# Designing a nanobody against CGI121

The target is CGI121, a subunit of the EKC/KEOPS complex from Saccharomycetaceae.

Target sequence: MVVSIIPQFPDIKVSLALFEQVKNAKEIRSKMSELSTSFAFIDPRLVCSGEQMYSAIYKTLIEVKYNKMRTRNLNSECVLCLSPTSNISDAFLKFGIKDDSSQLICLKFHTNTDDVDKEQLRTIMTSIVKGQEIEFNDDNLSRFYDEALIRKIYKLSDDFKPQDVNGLSRALVDAIQLRGV

Starting nanobody, numbered sequentially along the chain: DVQLVESGGGLVQPGGSLRLSCAASGRTSGLLHSGWFRQAPGKEREFVVAINFFGNTYDAVSLEGRFTISRDNAKNTVYLQINSLRPEDTAVYYCASAPVVRAGTVRNPDAYDYWGQGTLVTVSS

Co-folded model of the target and the binder:
């Protein structure tokens, strides 16, 4: 689990956890109306890097700062901000976990000034997610992303041929940042 | 499960100053927007000032900057400083908060989910 501060928004912390061997994605999805105020549950097949994930986190905070938030909370807004399109239902359908998801990213925005108690938060997450927590980093994300699926959903040109994940990541950051411009 | 309690109202002289407080309790995590509204007798509730979580403030132009909002996140408390009080400032002042404010609705009472009971400010004539 990683707890981060975005420098431009020092009063907000973001917790990111990565789970593999998830057994209960369908149960989590059935409770999303209840759980969305606490967490976002994101499909790692569509996230190739931390850079991409933090780009959506940053855009979320920018949208809220300028009173442009369209969903019910920061966690769900970040799922929308990951999407290359502005359709809320489409973003949740594509970027949220699926009934058969065996990996997931668990994301939470913290809007209070208290330090994040990582062990308490891990206890809450593991009461919801039945799987194995692994480190949230580029090495582990690289095990799960699906470039063909990413290219389809972000509508990347057939002529776009990045030499490595960093090139792919920059293209996804551009798509996230330029949506609605 | 969110309760807002205003305090600090009372009788003041014209040209005086007053500071209102709004303490939030209950499940206050995720409240990103706070504001003050007021309602004079026989009038509609009107926007005074608001502040978002990131410190951006919004005020009613007609109030000529005499009303300043501030917030103490550690205390879950929002303040309204009223300066150069005039008899037309006599009203019930309401604190309001919301987790979501749609674009362009910050001055609209309908954008706010939680409201206090109000505190009366009376400016003698």
């Amino acid at each position: 689990m990683v707890v981060s501060i975005i420098p431009q928004f020092p009063d907000i912390k973001v917790s990111l956890a990565l789970f593999e061997q998830v057994k209960n994605a369908k149960e989590i999805r059935s409770k999303m109306s209840e759980l969305s105020t606490s967490f976002a549950f994101i499909d790692p097949r569509l996230v190739c890097s931390g850079e991409q994930m933090y780009s959506a986190i940053y855009k979320t905070l920018i949208e809220v700062k300028y009173n442009k938030m369209r969903t019910r909370n920061l966690n769900s807004e970040c799922v929308l901000c990951l999407s290359p399109t502005s359709n809320i239902s489409d973003a949740f359908l594509k970027f949220g976990i699926k009934d058969d998801s065996s990996q997931l990213i668990c994301l939470k925005f913290h809007t209070n000034t208290d330090d994040v108690d990582k062990e308490q938060l891990r206890t809450i997450m593991t009461s919801i997610v039945k799987g194995q927590e692994i480190e949230f980093n580029d090495d582990n994300l690289s095990r799960f992303y699906d470039e063909a699926l990413i290219r389809k959903i972000y509508k990347l040109s057939d002529d776009f041929k990045p030499q490595d994940v960093n090139g792919l990541s920059r293209a996804l950051v551009d798509a996230i940042q330029l949506r609605g411009v | 499960d969110v309760q807002l309690v205003e305090s600090g109202g009372g009788l003041v002289q014209p040209g005086g100053s007053l500071r209102l407080s709004c303490a939030a309790s209950g499940r206050t995590s995720g409240l990103l927007h706070s504001g003050w509204f007021r309602q004079a007798p026989g009038k509609e509730r009107e926007f005074v000032v608001a502040i978002n979580f990131f410190g951006n403030t919004y005020d009613a132009v007609s109030l000529e900057g005499r009303f300043t909002i501030s917030r103490d996140n550690a205390k879950n408390t929002v303040y309204l400083q009223i300066n150069s009080l005039r008899p037309e400032d006599t009203a019930v002042y309401y604190c309001a908060s919301a987790p979501v404010v749609r674009a362009g609705t910050v001055r609209n009472p309908d954008a706010y989910d939680y409201w206090g009971q109000g505190t009366l400010v009376t400016v003698s004539s």

Every structure and every change in binding described here is a model's prediction for that variant, not a measurement.

## The nanobody's CDR loops

What happens if we make F54→A and N56→H in CDR2, together with V101→Y in CDR3? The variant ranks worse. The model cannot settle on a placement for either it or the starting nanobody, so there are no reliable contacts to explain the difference. The starting design remains the parent sequence, the best so far and the one on which the next trial builds.

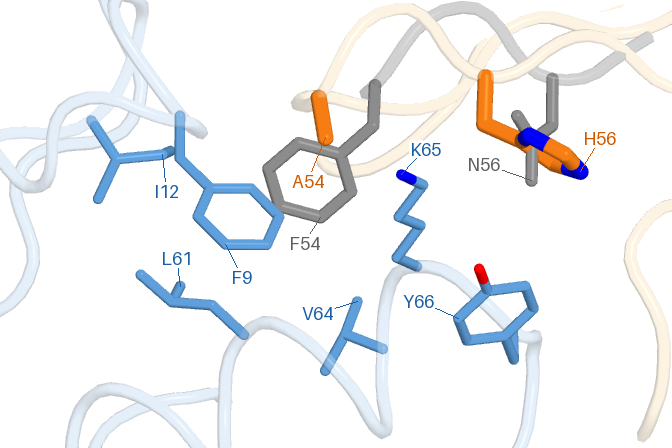
F54→A and N56→H near target F9, I12, L61 and V64 to Y66, with old side chains in gray, new ones in orange and target residues in blue. Throughout, dashed lines are the polar contacts of just the one model drawn; the discussion ignores those that don't recur across predictions.

What about a single substitution in CDR1, S29→D? The modelled interface improves greatly, and the nanobody now takes up a well-defined position. D29 forms a salt bridge with target K108, rests against H110 and N112, and hydrogen bonds to T111 and to the backbone of T111 and N112.

Here a target strand runs out into a loop. A carboxylate can accept several hydrogen bonds at once and pair with a nearby lysine, so it plausibly anchors CDR1 in a way that serine's lone hydroxyl cannot. D29 joins the parent sequence.

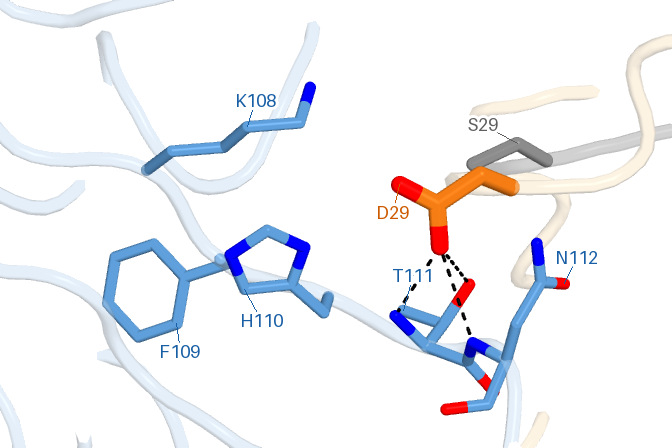
S29→D beside target residues K108 to N112.

## Around target V64 and N67

How does the design respond to Y58→N in CDR2? It is more likely to bind, by the model. Y58 lies against target N67 and hydrogen bonds to it, whereas N58 only grazes that residue. The contacts alone do not explain the gain, although a smaller polar side chain may be easier to fit beside this loop. N58 is carried forward.

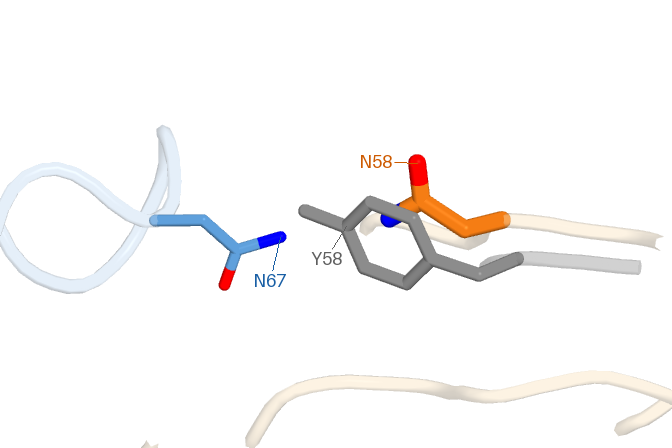
Y58→N beside target N67.

Suppose we now combine L32→V in CDR1 with N56→R in CDR2? The pair is computed to be favorable. L32 touches target V64, M69 and L74, and the shorter valine keeps V64 and L74, so this nonpolar patch still has a nonpolar partner. N56 hydrogen bonds to the backbone of target K65, while the arginine instead lies along Y66 and N67.

The surroundings adjust too. Binder N58 gains a hydrogen bond to target N67, D29 packs against target N112, and P99 meets target N73. The nanobody's own N73, in the framework, loses a hydrogen bond to target D11. We cannot divide the credit between the substitutions, and both are kept.

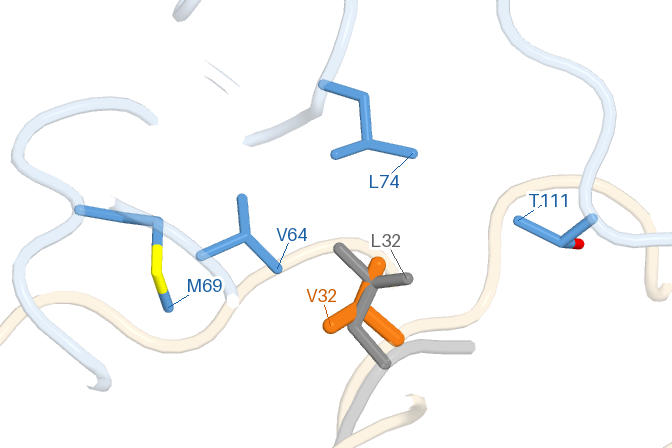
L32→V with target V64, M69, L74 and T111.

## Positions in CDR3 and CDR1

What does P99→E do in CDR3? The modelled interface deteriorates. Proline rests on target N73, and glutamate keeps that contact while also reaching T37. Touching more of the target is evidently not enough. The new charge finds no salt bridge, and removing the proline ring may loosen CDR3. P99 stays.

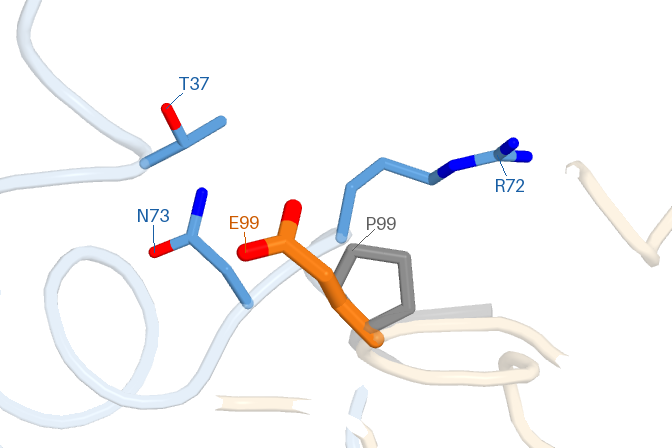
P99→E with target T37, R72 and N73.

And D29→L, back in CDR1? This variant is far less likely to bind, by the model, which can no longer place it with confidence. In the parent sequence, D29 no longer shows its salt bridge, but it still hydrogen bonds to target T111 and to the backbone of T111 and N112. Leucine has a similar branched shape, yet its side chain can form none of those bonds. Since serine also gives no defined pose, the site appears to favor the carboxylate's hydrogen bonding in particular. D29 is retained.

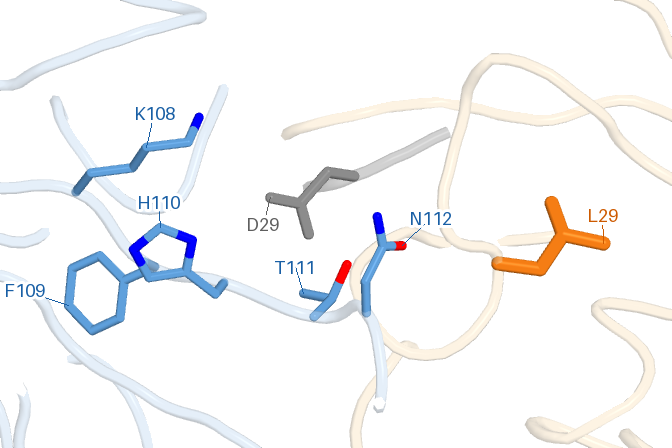
D29→L, overlaid on the earlier design's pose, beside target K108 to N112.

What comes of adding one carbon to CDR3 with V106→I? The design ranks better. Valine has no consistent contact with the target, while isoleucine reaches N67. The added length probably lets it cover the edge of the target loop without changing the side chain's nonpolar, branched character. I106 enters the parent sequence.

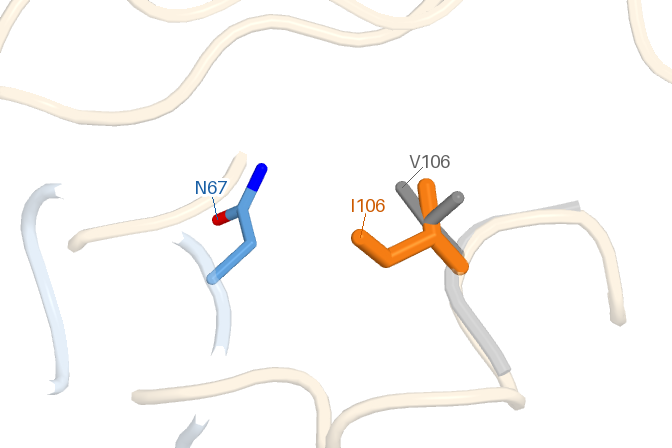
V106→I beside target N67.

With I106 in place, how does P99→E fare? It is again computed to be unfavorable. As before, glutamate touches target T37 as well as N73, where proline touches only N73. Seeing this in two backgrounds strengthens the inference that proline's rigidity or lack of charge suits the position, and the parent sequence is unchanged.

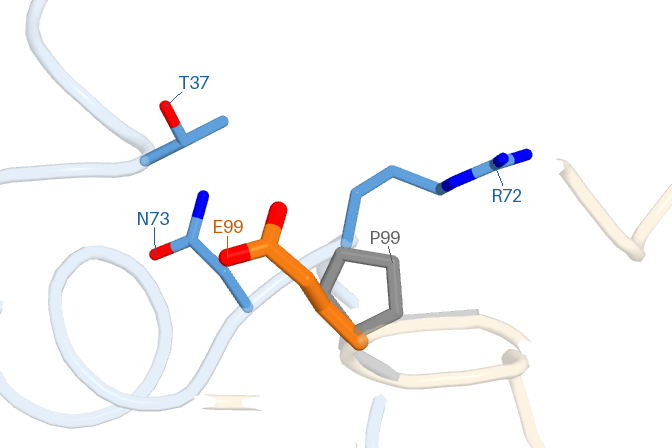
P99→E in the I106 background, with target T37, R72 and N73.

## CDR2 and its neighbors

What if H33→D in CDR1, F54→L in CDR2 and R102→K in CDR3 arrive together? The modelled interface deteriorates sharply, and no dependable pose remains. In the parent sequence, H33 hydrogen bonds to target N67 and touches M69. F54 sits among target F9, I12, V64 and K65, while R102 lies on target R70 and T71, close to the like charge of R72.

Leucine offers less surface to the largely nonpolar site around the phenylalanine, aspartate may put a charge against the target's methionine, and lysine keeps the positive charge but loses arginine's flat end. Any of these could matter, and this trial cannot separate them. None is adopted.

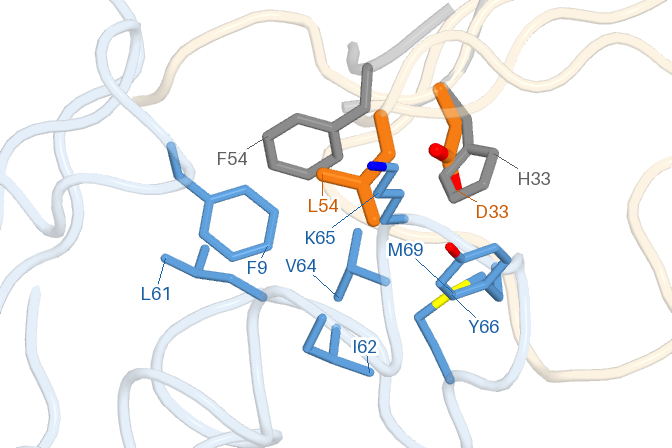
F54→L and H33→D, overlaid on the earlier design's pose, with target F9, L61, V64 to Y66 and M69.

Now what of F53→V in CDR2, paired with P99→E? The combination ranks far worse. F53 spans target D11, I12 and T111, but valine reaches only I12, and E99 once more touches target T37 and N73. The backbone of binder L31 gains a hydrogen bond to target T111, while D29 loses one to that residue and R56 comes off target N67.

P99→E alone costs less than this, which suggests that shrinking the aromatic side chain adds to the damage, though F53→V is not tried by itself. Both substitutions are dropped.

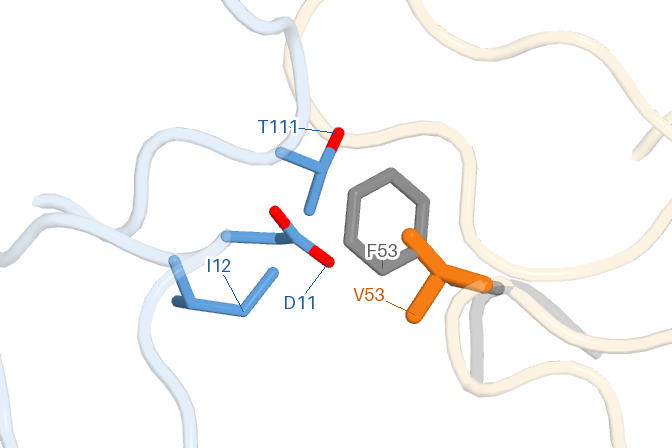
F53→V with target D11, I12 and T111.

How does the model respond to N58→I? It computes the substitution to be strongly unfavorable. The hydrogen bond from N58 to target N67 gives way to simple packing, and binder R56 loses its contact with N67. Asparagine has now outranked both tyrosine and isoleucine here. Tyrosine can also hydrogen bond, so the likely preference is for a side chain that is compact as well as polar. N58 stays.

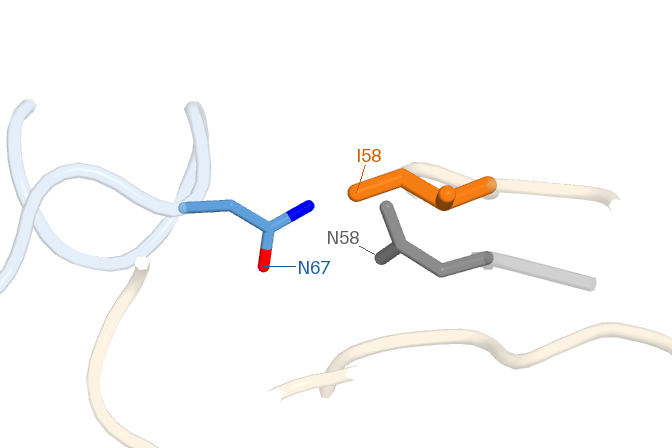
N58→I beside target N67.

## CDR3 along the target loop from N67 to N73

What follows from trimming a side chain with V100→A? The ranking is essentially unchanged. Valine touches target M69, R72, N73 and L74, and its backbone hydrogen bonds to that of R72. Alanine keeps the backbone bond and the packing on M69 and R72. Elsewhere, binder R27 gains a hydrogen bond to target S38, and R102 stops packing on target T71. Valine's extra bulk seems to contribute little, but with no gain the parent sequence stands.

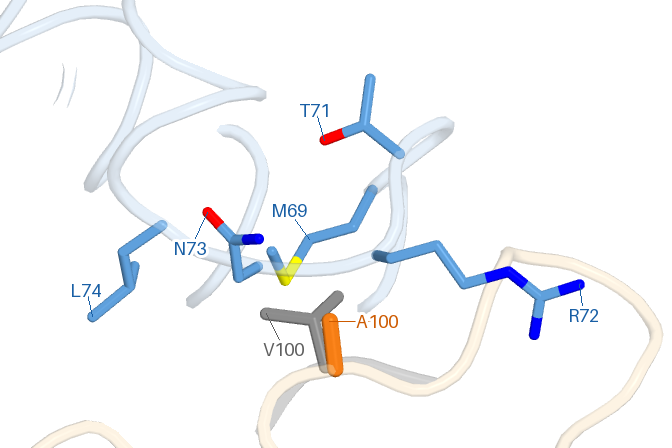
V100→A with target M69 and T71 to L74.

What if R56→K accompanies V100→A? Again the design ranks about level with the parent sequence. Lysine lies on target Y66 and N67 just as arginine does, and A100 touches target M69, R72 and N73 with its backbone bond intact. Either long, basic side chain appears to serve at position 56. Neither substitution is taken up.

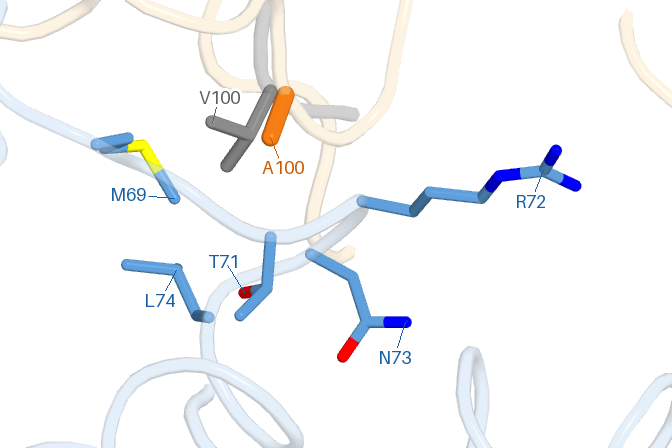
V100→A in the variant that also carries R56→K, with target M69 and T71 to L74.

And if V100→A comes with A103→R and A111→G, all in CDR3? The modelled interface improves. A103 touches target K68 and makes a backbone hydrogen bond with M69. R103 makes its backbone bond with target N67 instead, packs along N67 and K68, and hydrogen bonds to the backbone of Y66. A100 still touches target M69 and R72 but loses the backbone bond to R72. Binder A111 only brushes target R72, and glycine has no lasting contact.

The changes spread further. Binder F54 gains target L61 and V101 gains V64 and N67, while H33, R56 and N58 give up their links to N67. Since V100→A is neutral alone, the gain probably involves arginine's reach, glycine's flexibility or the combination, but no variant isolates the cause. All three are carried forward.

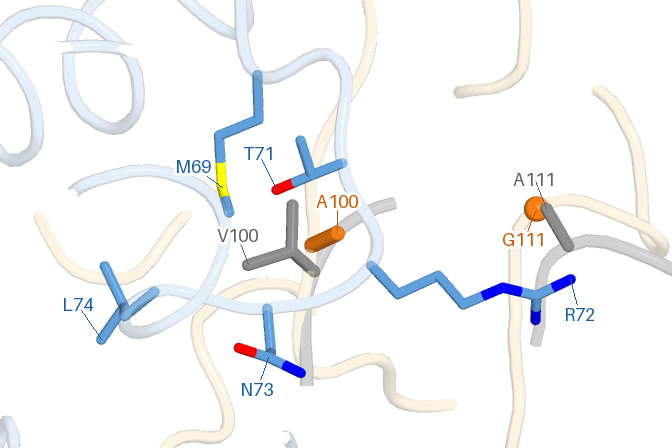
V100→A and A111→G with target M69 and T71 to L74.

## CDR2 against the target helix

What is the effect of N52→K? The design becomes much less likely to bind, by the model, and its placement turns uncertain. N52 hydrogen bonds to the backbone of target V64 and K65, at the end of a helix, and also to N67. Its short amide can both donate and accept hydrogen bonds. Lysine can only donate, and it is probably too long for this spot, with a charge that may sit poorly near target K65. N52 is kept.

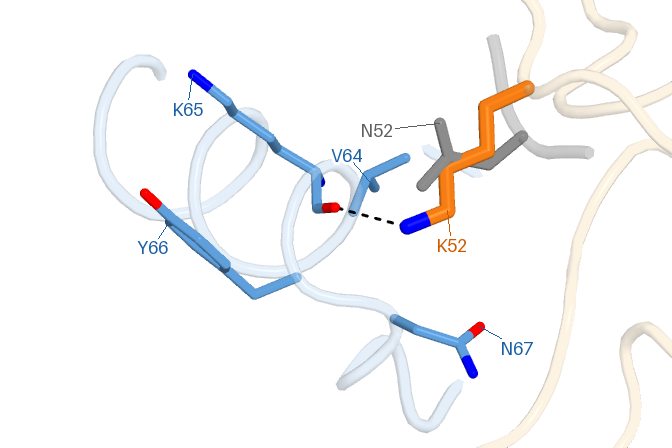
N52→K with target V64 to N67.

What about F54→M, one hydrophobic side chain for another? It ranks far worse. Phenylalanine contacts target F9, I12, L61, V64 and K65, and methionine keeps all but I12. CDR1 is affected as well: T28 loses its hydrogen bond to target N112, and D29 loses a hydrogen bond to T111 and its packing on N112, although the L31 backbone gains a bond to T111.

A broad, rigid ring probably fills this site and steadies the neighboring loop better than a flexible chain. The earlier variants with alanine or leucine here fit that reading, though both carry other substitutions. F54 remains.

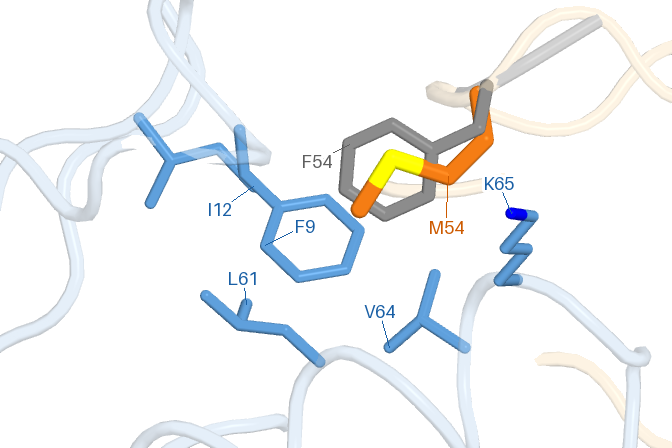
F54→M with target F9, I12, L61, V64 and K65.

## What CGI121 wants from a binder

The best design overall carries S29→D, L32→V, N56→R, Y58→N, V100→A, A103→R, V106→I and A111→G. It ranks far better than the start and has a confidently predicted interface.

Final sequence: DVQLVESGGGLVQPGGSLRLSCAASGRTDGLVHSGWFRQAPGKEREFVVAINFFGRTNDAVSLEGRFTISRDNAKNTVYLQINSLRPEDTAVYYCASAPAVRRGTIRNPDGYDYWGQGTLVTVSS

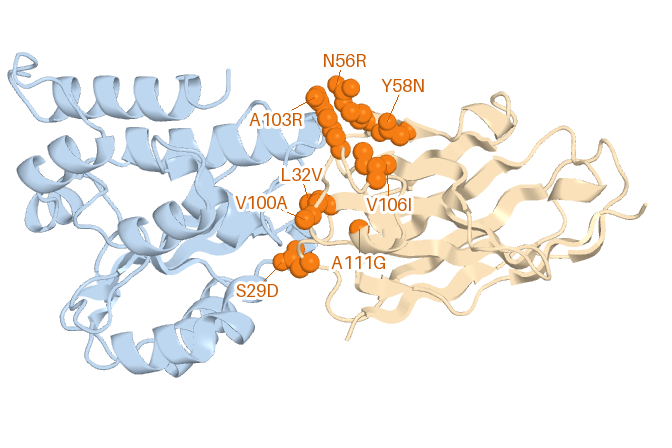
The final complex, with the target in pale blue, the binder in pale orange and side chains that differ from the start as orange spheres.

In CDR1, the predictions favor aspartate at 29, hydrogen bonding to target T111 and N112 with support from binder T28 and G30. Nonpolar V32 covers target V64 and L74.

In CDR2, they favor a short amide at 52 against the end of the target helix, and phenylalanine at 54 in the site formed by target F9, I12, L61, V64 and K65. The ring at 53, spanning target D11, I12 and T111, probably matters too. Position 58 prefers a small polar residue, and 56 accepts arginine or lysine beside target Y66.

In CDR3, the favored arrangement follows the target loop, with backbone hydrogen bonds from binder V101 to target M69 and from R103 to N67, while R102 lies on target R70. Proline suits position 99, isoleucine at 106 reaches target N67, and alanine is enough at 100.

The predictions argue against serine or leucine at 29, lysine at 52, methionine at 54, tyrosine or isoleucine at 58, and glutamate at 99. They favor keeping the short polar anchors and aromatic rings in place, because even a replacement that preserves most local contacts can unsettle another loop.